# Design review of a minibinder against a DUF2190 family protein

The binder covers a largely hydrophobic surface of strands and loops on a DUF2190 family protein from Eubacteriales. It is a 63-residue minibinder that meets this target through its second and third helices. All structures and binding outcomes here are computed predictions, not measurements.

Target sequence: MAQVAFDEIGAVTATFLTTGTLKKGDVVEVSGEKTVGPCSDAGRFCGVALDVAADGAAAVQVGGFLRVKVSGEGVTPGRVSLVADGTGGVRKAAAGSGGSGGESGQECLVVSLSGKSAVILM

Starting binder sequence: SDEEIRREFYRELREVREIVRRLPDGELRRVMQLVLDIFERMVKRQPAHAYRMLRQLRRALEQ

Structure prediction before any mutation:
């Protein structure tokens, strides 16, 4: 069986204005009306930038199988709670310890990994 | 109608689950089962979108 290609499955893409500096492949969050910007470390993300124009518009994928950059340890195939890593990628949300809860992540399904990249389903 | 789409979705889902069950790679098989579980939850609120994703996934699995 050939490798399963998840590109284009269920993709939902929209054009946004941008704040701050974004690169292709960065996860983004809403930063204003019809506007996205970079995610802070441990922040929530709503999609991934597919293309960023010089005029400050970006094509952002907000649904379907997203290809995202990954940092840190613990991102493996299966259900993983993810947060933005502050550099445009994602990382595993920190688990709680003792009497406090950990980071409030987004439960995603990690479908595949390749180096420092993963395909996820939000 | 949404109910018609859900009926078509569940008919297709049965077939795709059989395809997934027969996958030789155990890790891929497990992850695809989880994907299908997500689609099944999705069909309750977004039937057209879930059905489209299921059909696209099937195409990808069959090459």
């Amino acid at each position: 069986m050939a490798q399963v290609a998840f590109d284009e499955i269920g993709a939902v893409t929209a054009t946004f204005l941008t704040t701050g500096t974004l690169k292709k492949g960065d996860v983004v969050e809403v930063s204003g009306e019809k506007t996205v910007g970079p995610c802070s470390d441990a922040g929530r993300f709503c999609g991934v930038a597919l293309d960023v124009a010089a005029d400050g518009a970006a094509a952002v994928q907000v649904g379907g199988f997203l290809r995202v950059k990954v940092s840190g340890e613990g991102v493996t195939p299966g259900r993983v709670s993810l947060v933005a890593d502050g550099t445009g990628g994602v990382r595993k949300a920190a688990a709680g310890s003792g009497g406090s809860g950990g980071e409030s992540g987004q439960e995603c399904l990690v479908v595949s990994l390749s180096g420092k990249s993963a395909v996820i389903l939000m | 109608s949404d109910e018609e789409i859900r009926r078509e979705f569940y008919r297709e889902l049965r077939e795709v689950r059989e395809i997934v069950r027969r996958l030789p790679d155990g890790e891929l098989r497990r992850v695809m089962q989880l994907v299908l579980d997500i689609f099944e939850r999705m069909v309750k609120r977004q039937p057209a979108h879930a059905y489209r994703m299921l059909r696209q996934l099937r195409r990808a699995l069959e090459q």

Each mutant is made from and compared with the baseline, the best design so far. Replacements are always in the binder.

1. Phe39Ile + Gln56Tyr: predicted binding deteriorates sharply. In the baseline, Phe39 rests against target Phe65, while Gln56 touches target Ile9 and hydrogen-bonds to the backbone of target Gly10. The mutant has no reliable pose, and losing either the aromatic pairing or the amide could be responsible.

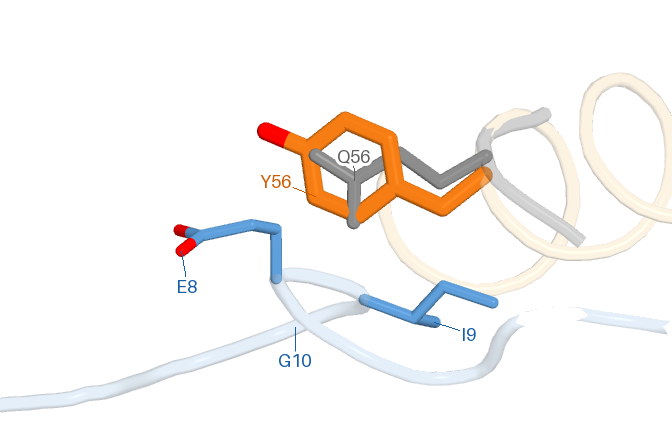
Gln56Tyr overlaid on the baseline pose, with the old side chain gray, the new one orange and target Glu8, Ile9 and Gly10 blue. In every panel, a dashed line is a polar contact in that particular model; a bond that most other predictions lack is treated as absent in the text.

2. Arg30Gly + Arg41Trp is modelled as a strongly affinity-reducing change. It removes Arg30, which hydrogen-bonds to the backbone of target Pro77, and Arg41, a like charge near target Arg79. No dependable complex emerges. Glycine may loosen helix 2, or tryptophan may be too bulky.

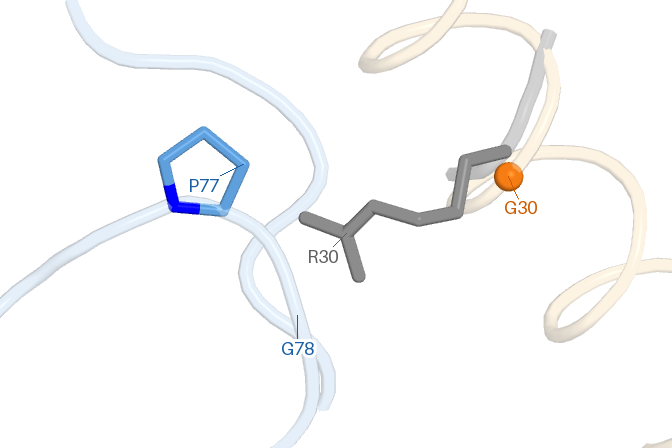
Arg30Gly beside target Pro77 and Gly78.

3. With Leu34Lys + Arg41Val, computed affinity is diminished versus the baseline. Lys34 keeps leucine's contact with target Leu109, and Val41 makes no lasting contact. Binder Arg30 loses its backbone bond, and binder Ile38 leaves target Leu109. One positive charge near target Arg79 has plausibly been traded for another.

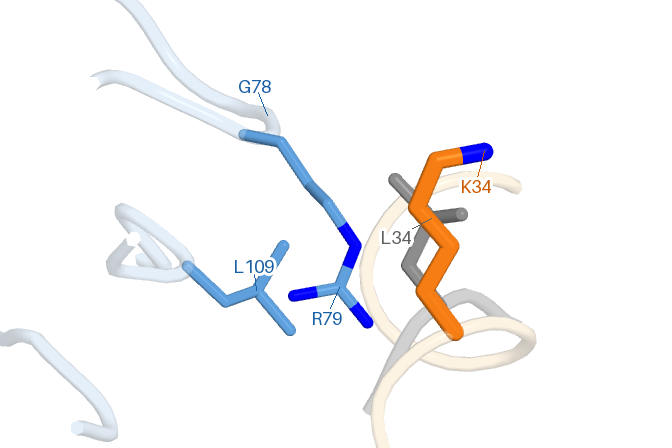
Leu34Lys with target Gly78, Arg79 and Leu109.

4. The Val35Ser + Arg52Ala mutant is predicted to bind much worse. Val35 sits against target Phe65 and Leu109, whereas Arg52 has no regular partner. The mutant cannot be placed with confidence, perhaps because a hydroxyl is poorly suited to that nonpolar patch.

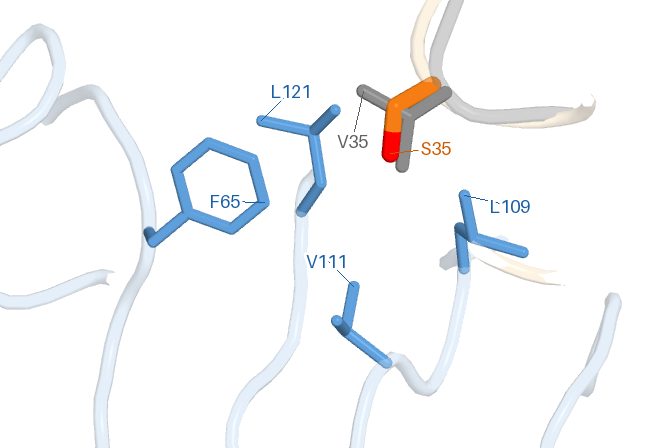
Val35Ser overlaid on the baseline pose, among target Phe65, Leu109, Val111 and Leu121.

5. If Glu27Phe + Leu34Tyr is tested, it is expected to come out far behind the baseline. Glu27 lies against target Pro77 and Leu34 against target Leu109. With rings at both positions the binding geometry is uncertain, which may reflect crowding along helix 2.

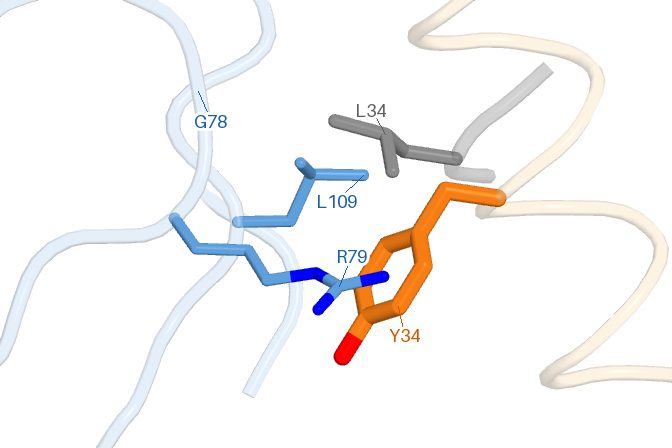
Leu34Tyr with target Gly78, Arg79 and Leu109.

6. With Met42Arg + Arg52Gln, the target is predicted to be held more tightly. Neither original residue makes a steady contact, while Arg42 grazes target Met122 and Gln52 grazes target Gly10. Binder His49 gains a hydrogen bond to the target's Gly10 backbone and binder Leu57 reaches target Ile9, although binder Met53 leaves target Phe65. Helix 3 may simply seat better. Both replacements enter the baseline.

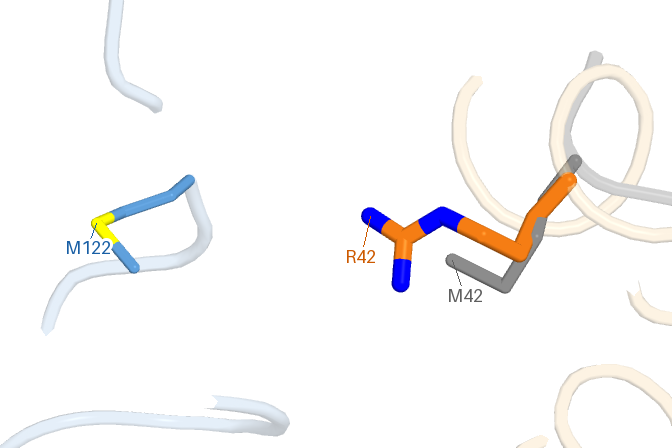
Met42Arg beside target Met122.

7. The takeaway for Met53Tyr + Leu57Ser is that modelled binding deteriorates greatly. Met53 covers target Ile9 and Gly10, and Leu57 covers target Phe6 and Ile9. The mutant finds no convincing pose. Tyrosine may not fit where flexible methionine does, and serine offers little nonpolar surface.

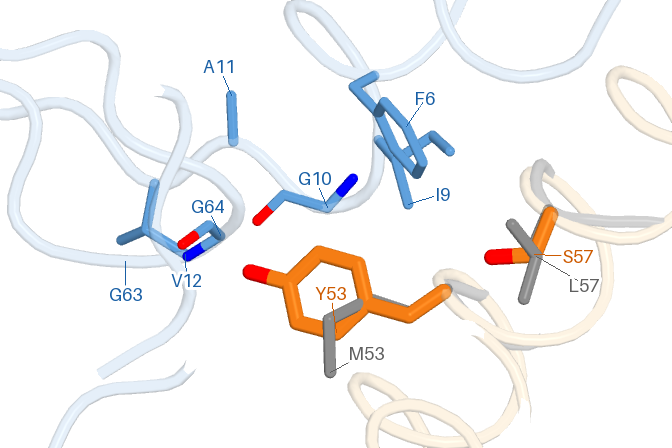
Met53Tyr + Leu57Ser overlaid on the baseline pose, near target Phe6, Ile9, Gly10, Val12 and Gly64.

8. Ile38Val + Gln56Phe is computed to reduce affinity severely. The shorter Val38 still reaches target Leu121 but no longer target Leu109. Phe56 stays against target Ile9 but cannot make glutamine's hydrogen bond to target Gly10. Either loss could account for the drop.

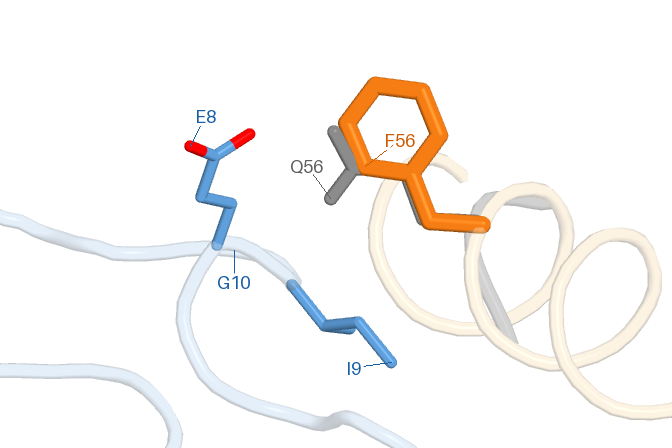
Gln56Phe with target Glu8, Ile9 and Gly10.

9. For His49Tyr + Leu61Glu, predicted affinity falls below the baseline. Tyr49 keeps histidine's contacts with target Gly10 and Val12 and adds a hydrogen bond to the backbone of target Gly64. Position 61, previously without a steady partner, now brushes target Met1. These contacts do not explain the decline.

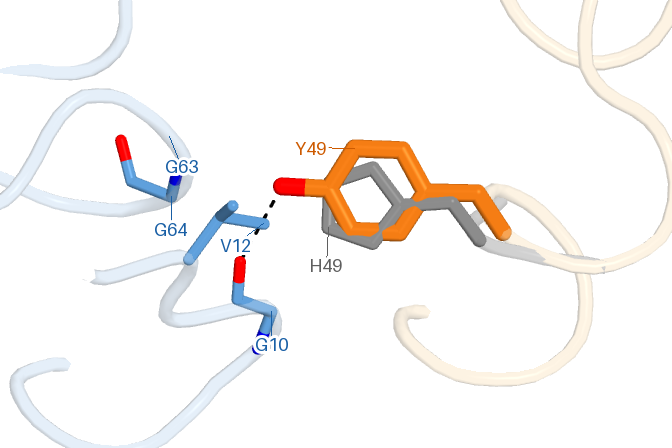
His49Tyr among target Gly10, Val12, Gly63 and Gly64.

10. The Leu34Glu + Val35Ala mutant is predicted to bind better. Glu34 retains the contact with target Leu109 and adds packing and a salt bridge with target Arg79. Ala35 gives up target Phe65 and only skims target Leu109. Elsewhere, binder Leu28 and Ala60 meet target Phe6 and binder Val31 meets target Leu109, while binder Met53 leaves target Gly10. Charge pairing is a likely contributor, and the smaller alanine may let the helices settle closer. Both replacements are carried forward.

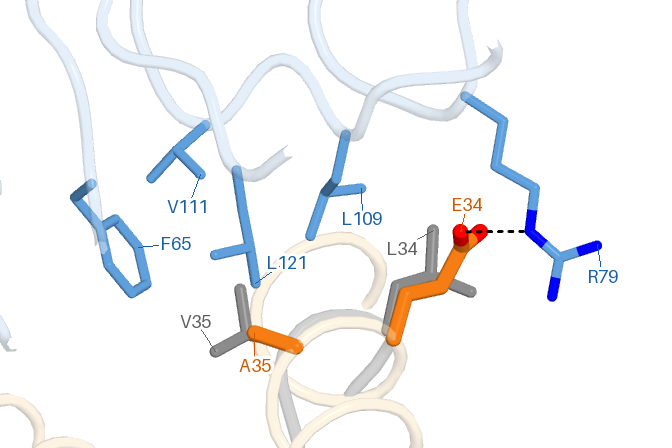
Leu34Glu + Val35Ala with target Phe65, Arg79, Leu109, Val111 and Leu121.

11. In a test, Val31Phe + Phe39Leu is expected to trail the baseline by a wide margin. Val31 nestles among target Pro77, Leu109 and Val111, and Phe39 spans target Phe65 and Leu121. The mutant's placement is unreliable, possibly from too much bulk at the first site or too little at the second.

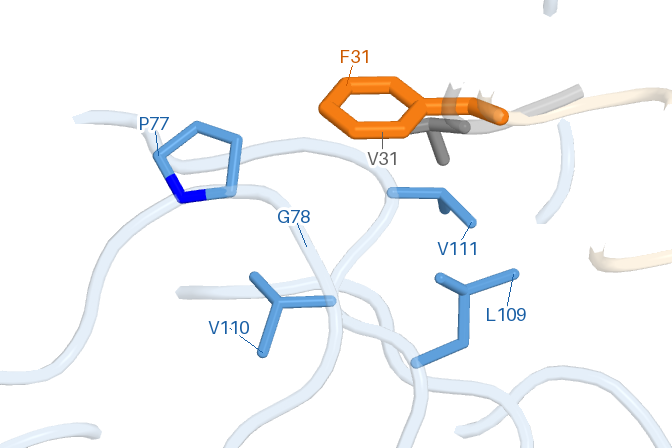
Val31Phe among target Pro77, Gly78, Leu109, Val110 and Val111.

12. Should Ala35Ile + Gln56Phe be adopted, the predicted hold on the target becomes far weaker. Ala35 only just reaches target Leu109, so isoleucine could wedge the surfaces apart. Phe56 again removes the amide that bonds to target Gly10. No trustworthy pose is available to distinguish these explanations.

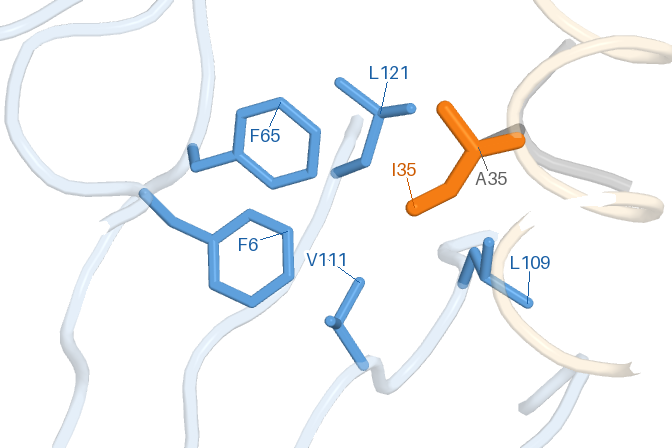
Ala35Ile with target Phe6, Phe65, Leu109, Val111 and Leu121.

13. His49Gln + Met53Asn: computed binding deteriorates steeply. Gln49 loses histidine's hydrogen bond to target Gly10 and keeps only a faint contact with target Val12. Asn53 merely brushes target Ile9 and Gly10, where methionine packs against the isoleucine. Binder Met32 gains target Val111, apparently too little to offset the looser fit of helix 3.

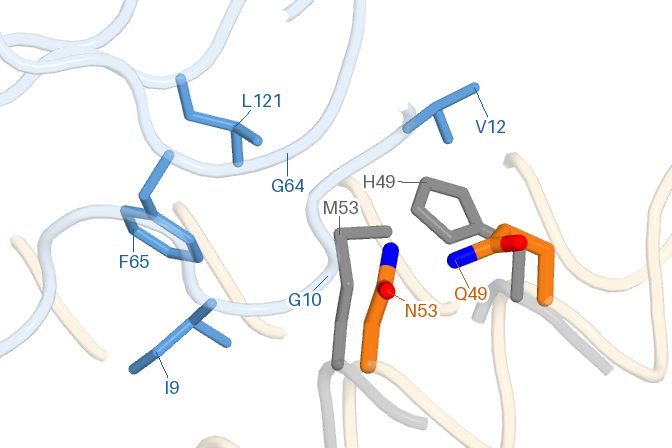
His49Gln + Met53Asn with target Ile9, Gly10, Val12, Gly64, Phe65 and Leu121.

14. Ala60Asp + Leu61Trp is modelled as a large loss of affinity. In the current baseline, Ala60 and Leu61 both lie against target Phe6. Asp60 instead grazes target Ala5 and Ile9, and Trp61 moves to target Val4. Binder Met53 regains target Gly10, but binder Leu28 also leaves target Phe6. Breaking up the nonpolar cluster around that ring is the likely cost.

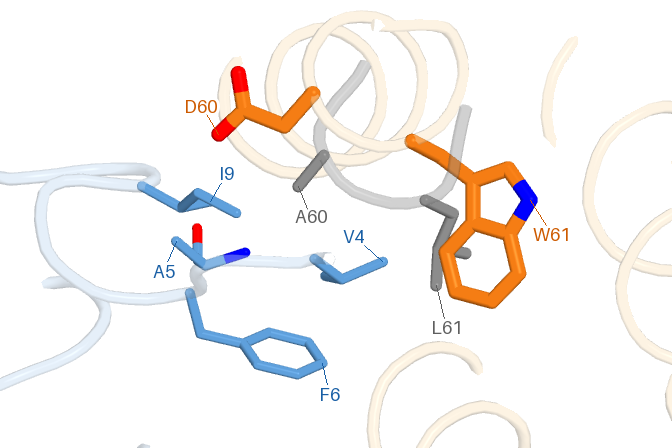
Ala60Asp + Leu61Trp with target Val4, Ala5, Phe6 and Ile9.

15. If Ala60Val + Leu61Ile is tested, it is expected to come out about level with the baseline. Val60 keeps target Phe6 and adds target Ile9, Ile61 nearly loses target Phe6, and binder Met53 picks up target Gly10. Gains and losses seem to cancel, and the baseline is unchanged.

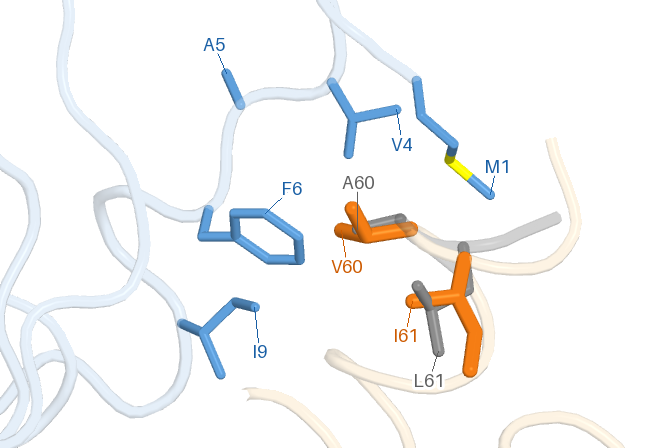
Ala60Val + Leu61Ile with target Met1, Val4, Ala5, Phe6 and Ile9.

16. With Phe39Tyr + Leu61Met, the target is predicted to be held much more weakly. Phe39 contacts target Phe65 and Leu121, and Leu61 contacts target Phe6. The mutant has no well-defined pose. Methionine remains nonpolar, so suspicion falls on placing tyrosine's hydroxyl in a hydrophobic site.

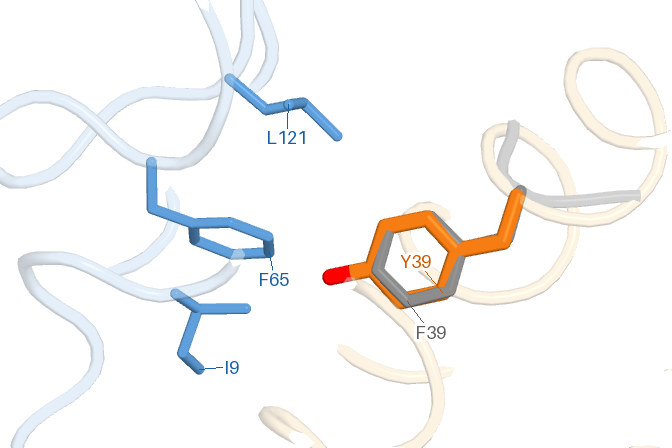
Phe39Tyr overlaid on the baseline pose, near target Ile9, Phe65 and Leu121.

17. The Met32Ile + Phe39Tyr mutant is computed to bind far worse. Met32 leans on target Phe6, a contact that branched isoleucine may not reproduce, and the pose is again uncertain. A second large loss with Tyr39 suggests that the site beside target Phe65 disfavors the hydroxyl, although neither mutant isolates it.

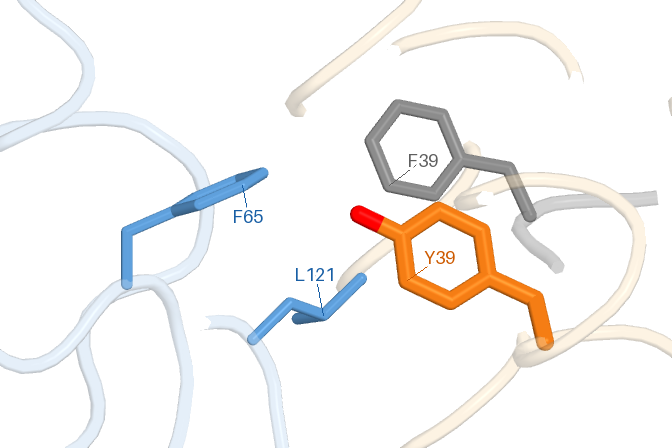
Phe39Tyr beside target Phe65 and Leu121.

18. For Ala35Glu + Arg42Gly, predicted affinity is greatly diminished. Ala35 sits close to target Leu109, and in this baseline Arg42 hydrogen-bonds to the backbone of target Met122. No credible complex is found. A buried carboxylate, the missing bond or a more flexible helix could each contribute.

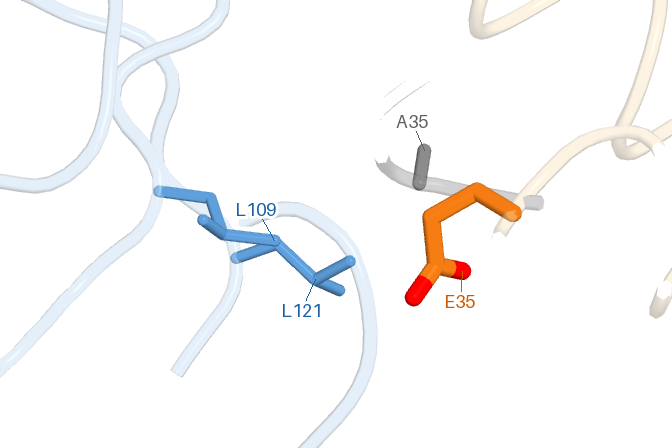
Ala35Glu beside target Leu109 and Leu121.

19. The takeaway for Glu34Ala + Leu57Ala is that modelled binding deteriorates heavily. Ala34 still touches target Leu109 but forfeits the salt bridge with target Arg79. Ala57 scarcely reaches leucine's partners, target Phe6 and Ile9, and binder Ala60 also loses that phenylalanine. Lost charge pairing and lost packing may both matter.

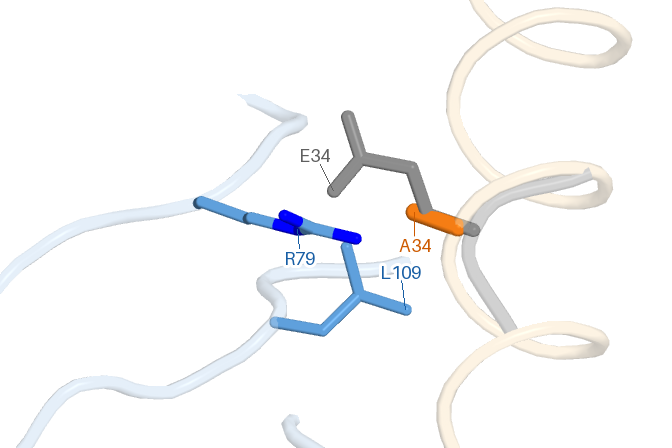
Glu34Ala with target Arg79 and Leu109.

The best design overall is mutant 10, which carries Leu34Glu + Val35Ala + Met42Arg + Arg52Gln. It is predicted to bind far better than the starting design, and its interface is modelled with confidence.

Final binder sequence: SDEEIRREFYRELREVREIVRRLPDGELRRVMQEALDIFERRVKRQPAHAYQMLRQLRRALEQ

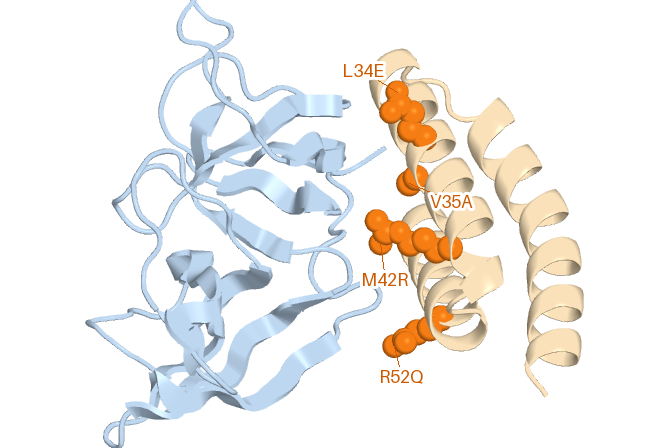
The final complex, with the target pale blue, the binder pale orange and the side chains that differ from the start as orange spheres.

Because replacements come in pairs, preferences at single positions are inferences. On binder helix 2, the predictions favor closely fitted nonpolar side chains: Val31 and Ile38 over the target's strand residues Leu109, Val111 and Leu121, and Phe39 against target Phe65. They also favor an acid at binder position 34 to pair with target Arg79, together with a small alanine at 35, and an arginine at 42 to reach the backbone of target Met122.

On binder helix 3, the predictions favor His49 and Gln56 as hydrogen-bond partners for the backbone of target Gly10, with Gln52 nearby. Target Phe6 and Ile9 are best covered by nonpolar side chains from both helices: binder Leu28, Met32, Met53, Leu57, Ala60 and Leu61. Modest aliphatic swaps are tolerated at the last two.

The binder changes to avoid, according to these predictions, are aromatic rings at 31, 34, 53 or 56, lysine at 34, a polar or bulky residue at 35, aliphatic residues or tyrosine at 39, a shortened side chain at 57, and acids at 60 or 61 beside target Phe6.